Student: How does an antibody grip a small helical surface where greasy side chains lie among charged ones and glycine-rich loops? The target is a phosphopantetheine attachment site from Actinomycetes, possibly one domain of a larger protein.

Target sequence: MSLRDHVIRLVVESSGGAVSLADLDAAGGSLTAVGYGSLAYMRLIDAIENELGVYVDQDADPHALSTVDKLVEFVDG

Starting antibody variable domains: VH: EVQLVQSGAEVKKPGESLRISCKGSGYDFTGALIEWVRQMPGKGLEWMGDIYPRFSIINYSPSFQGHVTISADKSISTAYLQWSSLKASDTAMYYCARARRDPPSGFDYWGQGTLVTVSS VL: DIVMTQTPLSLPVTPGEPASISCKSSQSLYSEEFGLNLLTWYLQKPGQSPQLLIYWASKRASGVPDRFSGSGSGTDFTLKISRVEAEDVGVYYCQNLYNFLFTFGQGTKLEIK

Predicted structure:
Amino acid sequence: MSLRDHVIRLVVESSGGAVSLADLDAAGGSLTAVGYGSLAYMRLIDAIENELGVYVDQDADPHALSTVDKLVEFVDG
Amino acid sequence: EVQLVQSGAEVKKPGESLRISCKGSGYDFTGALIEWVRQMPGKGLEWMGDIYPRFSIINYSPSFQGHVTISADKSISTAYLQWSSLKASDTAMYYCARARRDPPSGFDYWGQGTLVTVSS
Amino acid sequence: DIVMTQTPLSLPVTPGEPASISCKSSQSLYSEEFGLNLLTWYLQKPGQSPQLLIYWASKRASGVPDRFSGSGSGTDFTLKISRVEAEDVGVYYCQNLYNFLFTFGQGTKLEIK
């Protein structure tokens, strides 16, 4: 499974069912466009750190978390 | 001994700016959401939006998008609600609250409220 | 947006008698991911901040007396008070926590008659 596929899975799962894969795909991978809530983001960050072993710096730019592509870029370093 | 302490009551005129605050203590401030709730005189509770203070990720209610600004300074465990130009219709009690997380279960601790009165 | 509708809006009750408040949502609040109904009840006593009462439709928050119980699933939820006491006066709110927009019901004012 690619890093991108793994990130997409975590994005969908962390939404608690509020955002489907189809919703995310239609939005071009934009978490902002699907209305990804603050709670979902909190859960997503926890999941990224726990499953991908990458700590997200507390001073990280919020825009680096706004799309799937940016999330993959952030995790990949 | 989780506490949310809000700034004091405000009396303002239309067109003035205002920032009110909510200081959290007794828990990891960056590990929980801060919610903002409006209650107009004699009316019910209205969810305005929230913030994940760790990254300042904000989610607004559509009714409040563009009308208020939510922010936080995690270095002092404080969230803010701000108006650039107050209207008389902004007269209300404003609460901050902490959201319980994972799974979502509600707002377990509430500030004491900040009464904002906007009149000529 | 999920619309939350409470009935009744006003509920006068004789002390010692039961009370029941209905909350209906415009769509299901059942989360398959969590296996829970993401519906919460609050009480706002006169002159006070709201306080958490019931979460996940039926779980009592810490310190809430067992005369309070929540039930329901999907779109239909009920808060019951088995024997109303004077300290139970206030406004009861249900709240959706299923989606990212945490909408409240209109409130039910419980008063002693």

Tutor: It has to cover the nonpolar patches without leaving buried polar groups unpaired. Every structure here, and every gain, loss or tie, is a computed estimate rather than a measurement. Residues are numbered sequentially along each chain, and each candidate is compared with the parent sequence, the best design up to that point.

Student: What does heavy-chain D50E do, in CDR-H2?

Tutor: Predicted affinity is much lower. D50 hydrogen-bonds to target S38, while the glutamate candidate has no reliable docked arrangement. The charge is the same, so the extra methylene probably spoils a closely spaced polar contact.

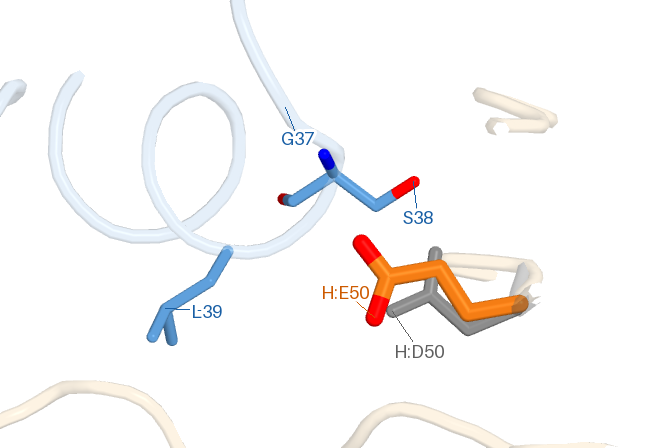
Heavy-chain D50E is overlaid on the parent pose near target G37, S38 and L39, with the old side chain gray, the new one orange and target residues blue. Dashes in these pictures mark polar contacts in a single prediction; some don't hold up in repeat predictions, and the text doesn't count them.

Student: And heavy-chain Y52D, in the same loop?

Tutor: The modelled interface deteriorates sharply. The tyrosine rests against target Y41 and M42, and with aspartate the complex cannot be placed with confidence. A short, charged group is presumably a poor substitute for a ring on that nonpolar surface.

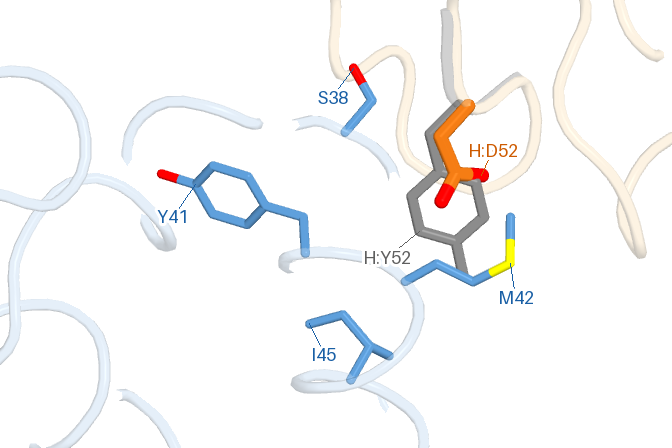
Heavy-chain Y52D is overlaid on the parent pose near target S38, Y41, M42 and I45.

Student: What about heavy-chain I57V, further along CDR-H2?

Tutor: It is predicted to weaken binding. Isoleucine touches target Y41, and its backbone hydrogen-bonds to target S38. Valine yields no dependable pose. It has the same backbone, so the likelier cause is its shorter nonpolar reach.

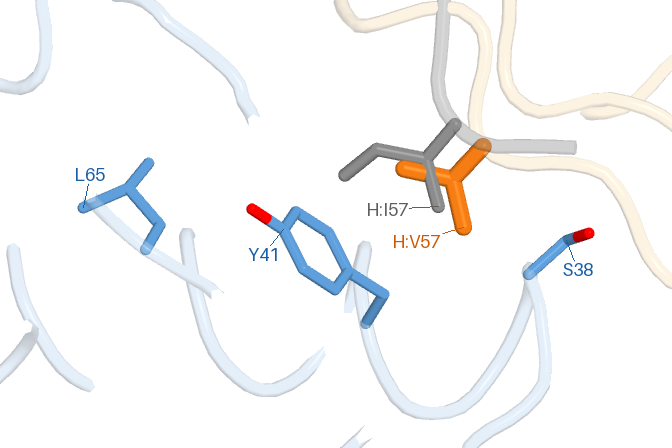
Heavy-chain I57V is shown with target S38, Y41 and L65.

Student: And heavy-chain I57F?

Tutor: Predicted affinity is higher, and this becomes the parent sequence. Phenylalanine keeps the contact with target Y41 and extends to P62 and L65, although the backbone bond to S38 drops out. Elsewhere, heavy-chain Y52 meets target S38 and light-chain F100 reaches G16 and R43, while heavy-chain P104 slips off L39. Taken with valine, this suggests that position 57 benefits from more hydrophobic surface.

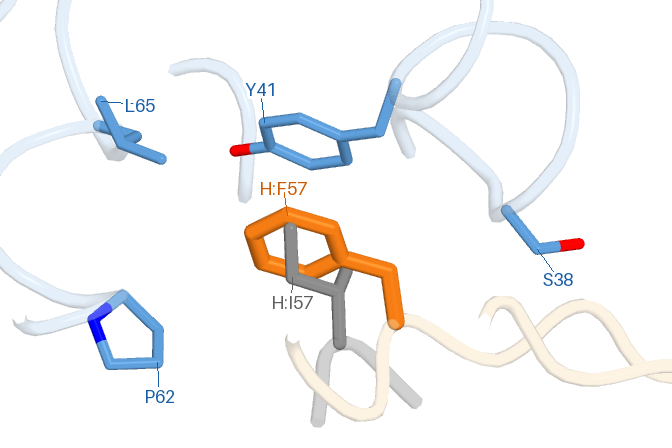
Heavy-chain I57F is shown with target S38, Y41, P62 and L65.

Student: How does light-chain S31D fare, in CDR-L1?

Tutor: Predicted binding is greatly reduced. The serine has no persistent target contact in this parent, and the aspartate candidate has no trustworthy pose, so the contacts do not explain the loss.

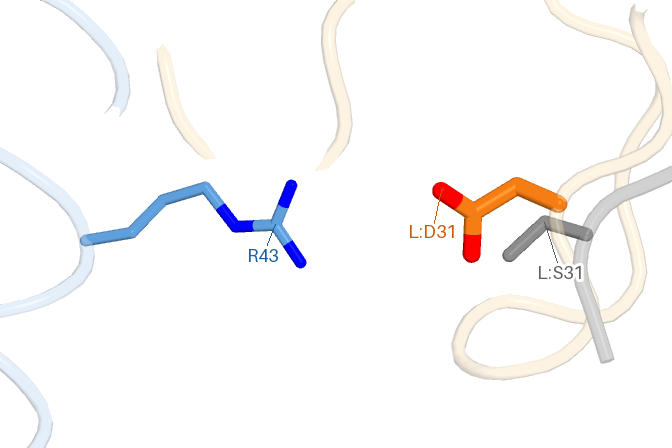
Light-chain S31D is shown with target R43.

Student: What happens with heavy-chain L33I, in CDR-H1?

Tutor: Predicted binding is essentially unchanged. Both isomers lie against target S38, L39 and M42. Nearby contacts are traded: for example, heavy-chain F57 gains the backbone bond to S38, while heavy-chain Y52 loses touch with S38 and Y41. Either branching pattern seems to cover this patch, and the parent keeps leucine.

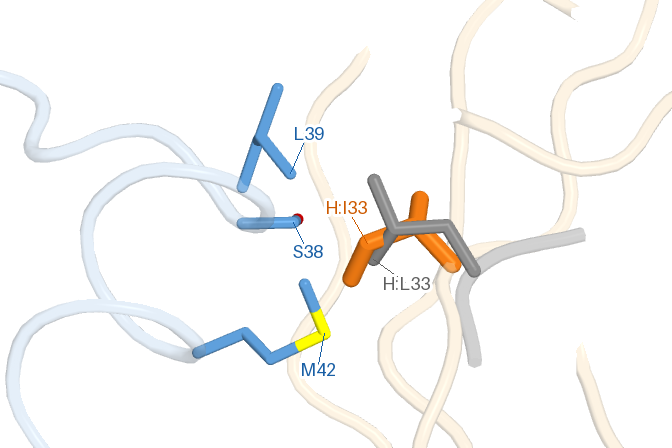
Heavy-chain L33I is shown with target S38, L39 and M42.

Student: And heavy-chain I58N, back in CDR-H2?

Tutor: Predicted affinity stays about level, so the change is not kept. Isoleucine and asparagine both merely graze target G37 and S38. The side chain probably contributes too little for its polarity to matter.

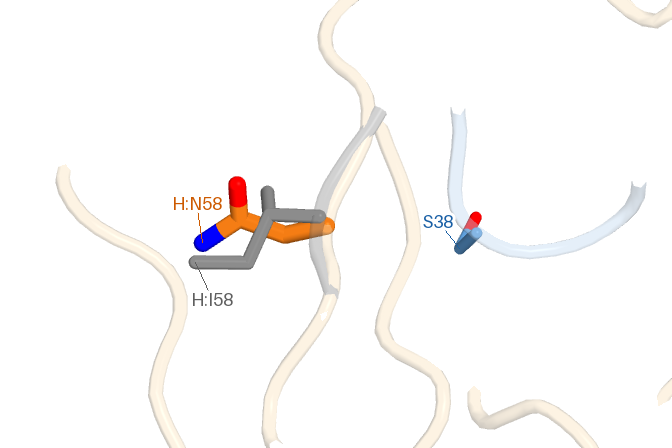
Heavy-chain I58N is shown with target S38.

Student: What follows from heavy-chain R54E, also in CDR-H2?

Tutor: It is predicted to weaken binding severely. Arginine forms a salt bridge with target E49, hydrogen-bonds to the backbone of V56 and leans on Q58. The glutamate candidate finds no convincing pose. It cannot donate that hydrogen bond, and it would bring a negative charge toward E49, which plausibly repels it.

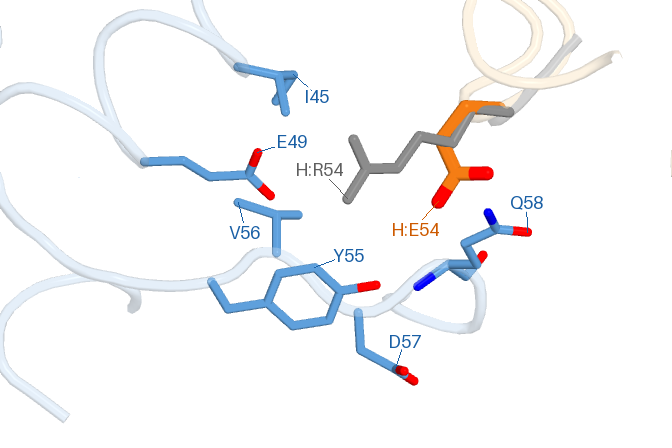
Heavy-chain R54E is overlaid on the parent pose near target I45, E49, V56 and Q58.

Student: What about heavy-chain P104E, in CDR-H3?

Tutor: The modelled interface improves, and the change joins I57F in the parent sequence. Proline only brushes target L39. Glutamate brushes L39 and R43, with no salt bridge of its own. Elsewhere, heavy-chain F57 and N59 gain backbone hydrogen bonds to target S38, and heavy-chain R101 settles against D46. Against that, light-chain E33 loses a salt bridge to R43, and heavy-chain Y52 leaves S38 and Y41. A more flexible loop or an acid near R43 might help, but the contacts do not settle the cause.

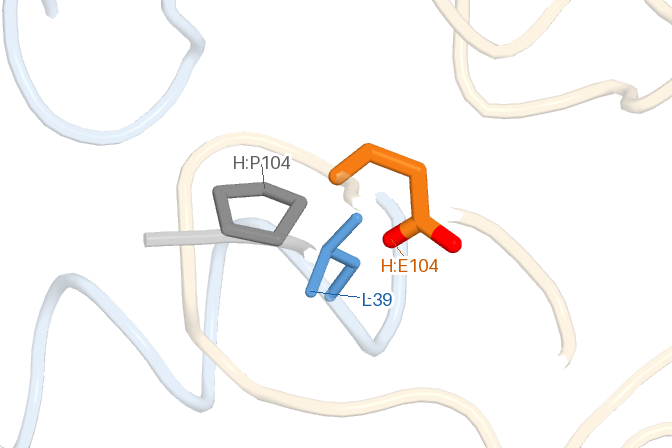
Heavy-chain P104E is shown with target L39.

Student: What does heavy-chain D50E do in this parent?

Tutor: Predicted affinity is again far lower. This time there is a pose to read: glutamate presses against target S38 and hydrogen-bonds to its backbone, in place of the aspartate's bond to that serine. Light-chain F100 and F102 both lose target L39, and F100 shifts toward V19 and Y36. The longer acid appears to find a partner at the expense of neighbouring hydrophobic packing.

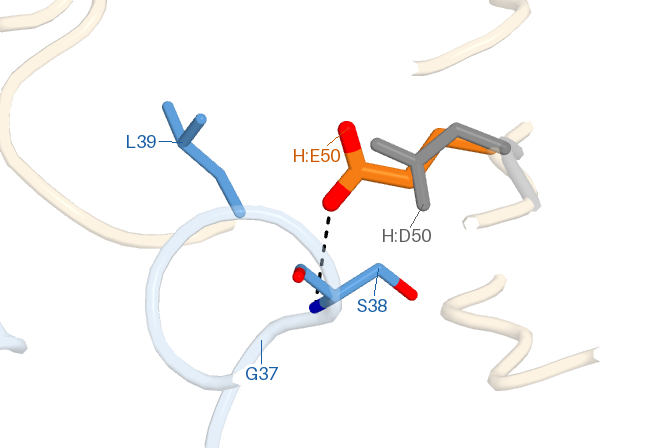
Heavy-chain D50E is shown with target G37, S38 and L39.

Student: And heavy-chain Y52R?

Tutor: Predicted binding falls steeply. Tyrosine lies on target M42 in this parent, and the arginine candidate has no well-defined pose. Since aspartate also fares badly, the sign of the charge is unlikely to be the issue. The surface seems to prefer an uncharged ring.

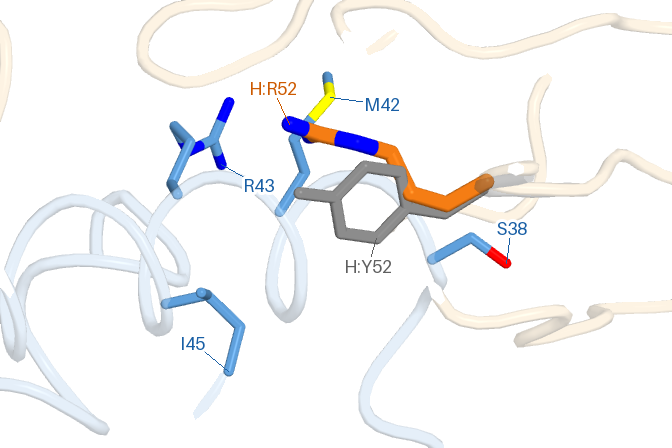
Heavy-chain Y52R is overlaid on the parent pose near target S38, M42, R43 and I45.

Student: How about light-chain F100I, in CDR-L3?

Tutor: The modelled interface deteriorates badly. Phenylalanine sits among target S15, G37, L39 and A40, whereas isoleucine touches only G35 and G37. Light-chain Y98 also loses its hydrogen bond to the backbone of target G17. Being hydrophobic is apparently not enough, and the flat ring may fit between these mostly small residues in a way that a branched chain cannot.

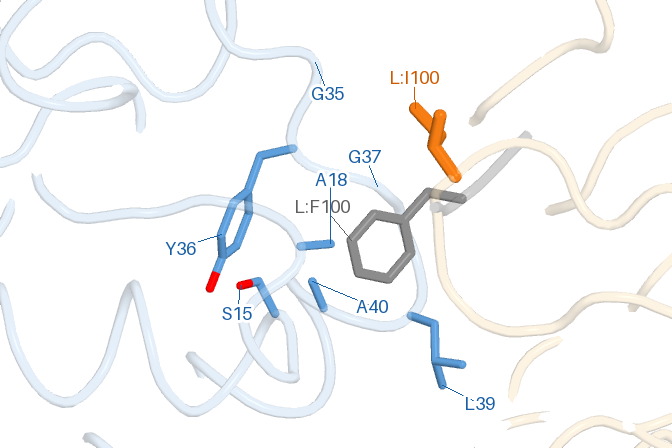
Light-chain F100I is shown with target S15, G35, G37, L39 and A40.

Student: What does heavy-chain P103M do, in CDR-H3?

Tutor: It leaves predicted binding much the same. Proline just skims target R43, and methionine makes no lasting contact. Extra nonpolar surface seems to offer nothing without a partner, so proline stays.

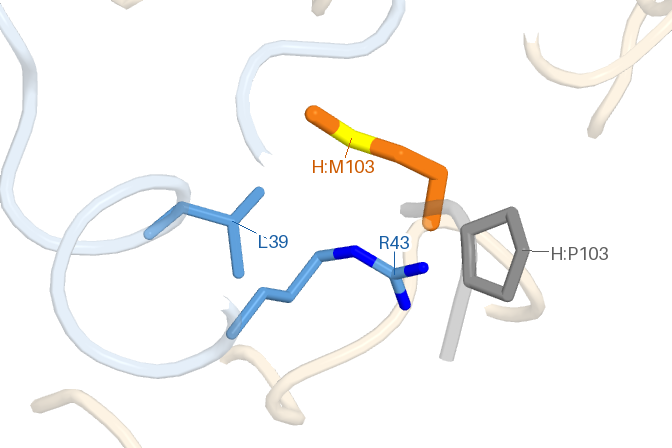
Heavy-chain P103M is shown with target L39 and R43.

Student: And light-chain F100Y?

Tutor: Predicted affinity is much lower. Of the phenylalanine's contacts with target S15, G37, L39 and A40, tyrosine retains only G37. The added hydroxyl may be too bulky or too polar for that recess. Together with isoleucine, it points to a close fit for phenylalanine in particular.

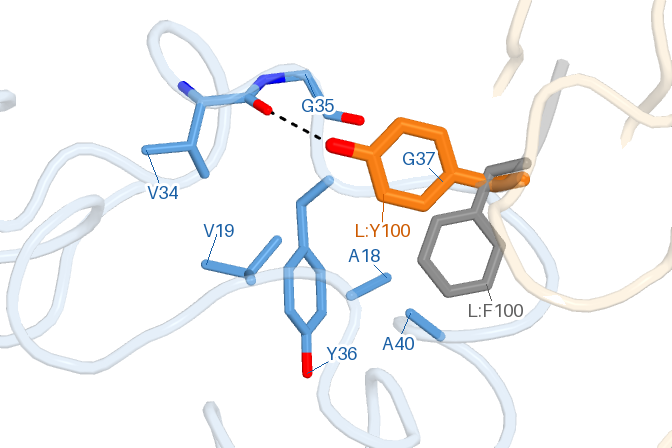
Light-chain F100Y is shown with target A18, G35, Y36, G37 and A40.

Student: What about heavy-chain F55T, in CDR-H2?

Tutor: This is predicted to weaken binding substantially. The ring spans target I45, V56, D57 and Q58, while threonine reaches only Y41. Heavy-chain Y52 regains Y41, but the hydrogen bonds from heavy-chain framework K74 to the target Q58 backbone and from light-chain Y98 to the G17 backbone disappear. Heavy-chain R101 also loses its packing against D46. A small polar residue probably leaves this patch uncovered and loosens the wider interface.

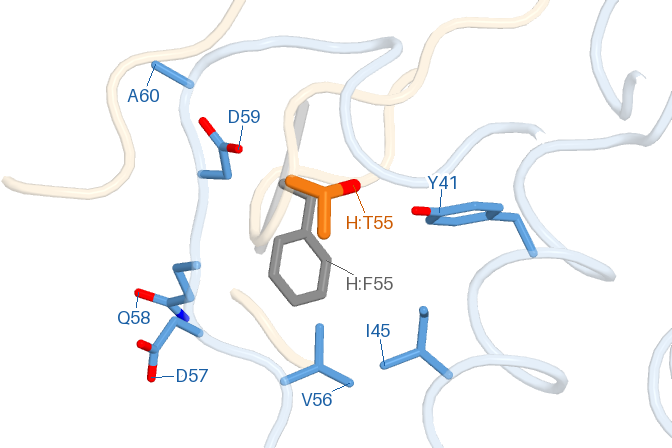
Heavy-chain F55T is shown with target Y41, I45, V56, D57 and Q58.

Student: And light-chain L97Y, in CDR-L3?

Tutor: Predicted binding is improved, and the parent sequence takes this change alongside heavy-chain I57F and P104E. Leucine has no stable contact with the target, but tyrosine reaches L39. Heavy-chain Y52 also recovers its contact with target Y41. The longer aromatic side chain likely closes a gap beside L39.

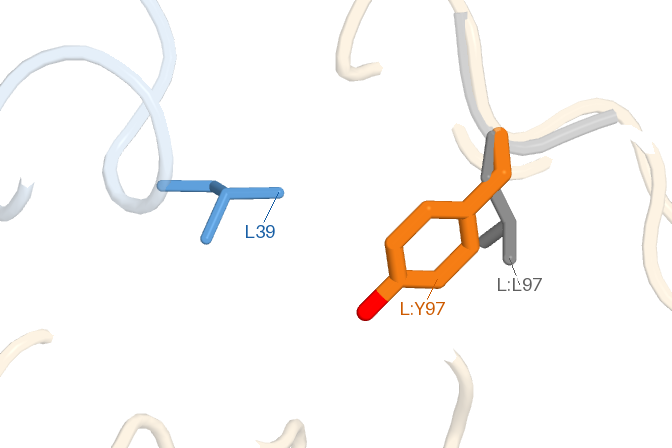
Light-chain L97Y is shown with target L39.

Student: How does light-chain S31D fare in this parent?

Tutor: Once more, the modelled interface deteriorates markedly. Here the serine hydrogen-bonds to the backbone of target G16, while aspartate hardly meets G16 or R43. Light-chain E33 loses target E13 and G16, and light-chain F34 loses G16. Heavy-chain F57 picks up P62 and L65, which does not compensate. The lost bond cannot be the whole story, because the earlier parent lacks it and suffers too. Another acid may disturb a loop that already carries light-chain E32 and E33.

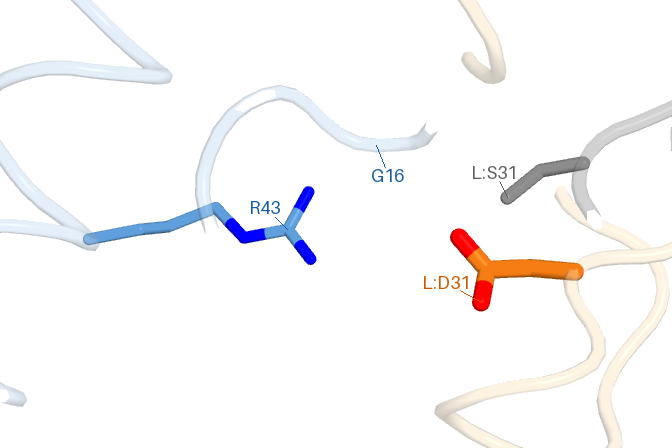
Light-chain S31D is shown with target G16 and R43.

Student: Which design comes out best overall?

Tutor: The one combining heavy-chain I57F and P104E with light-chain L97Y. Its predicted affinity is far higher than that of the starting antibody, and its interface is modelled with confidence.

Final sequences: VH: EVQLVQSGAEVKKPGESLRISCKGSGYDFTGALIEWVRQMPGKGLEWMGDIYPRFSFINYSPSFQGHVTISADKSISTAYLQWSSLKASDTAMYYCARARRDPESGFDYWGQGTLVTVSS VL: DIVMTQTPLSLPVTPGEPASISCKSSQSLYSEEFGLNLLTWYLQKPGQSPQLLIYWASKRASGVPDRFSGSGSGTDFTLKISRVEAEDVGVYYCQNYYNFLFTFGQGTKLEIK

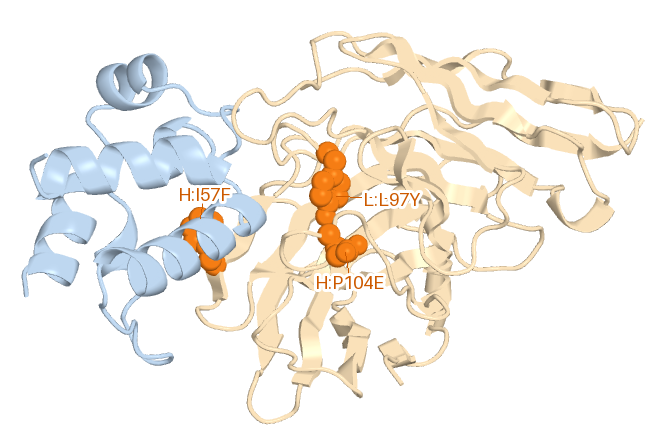
The final complex shows the target in pale blue and the antibody in pale orange, with side chains that differ from the start as orange spheres.

Student: So what does this target want from a binder?

Tutor: The predictions favor broad nonpolar cover of the target helix bearing L39, Y41, M42 and I45. That means aromatic rings at heavy-chain 52, 55 and 57, leucine or isoleucine at heavy-chain 33, and tyrosine at light-chain 97 to reach L39. Light-chain 100 does best with phenylalanine, beside target G37 and A40.

Around that core, they favor a short acid at heavy-chain 50 for target S38, arginine at heavy-chain 54 for E49, and serine at light-chain 31 near G16. Heavy-chain R101 and D102 pair with target D46 and R43 in the model, though no candidate tests them. Glutamate is preferred to proline at heavy-chain 104 for uncertain reasons, while heavy-chain 58 and 103 tolerate the substitutions tried.

The predictions argue against charge at heavy-chain 52, acids at heavy-chain 54 or light-chain 31, and smaller side chains at heavy-chain 55 or 57. They also warn against changes that only look conservative: an extra methylene at heavy-chain 50 or a hydroxyl at light-chain 100 brings a large loss in predicted affinity.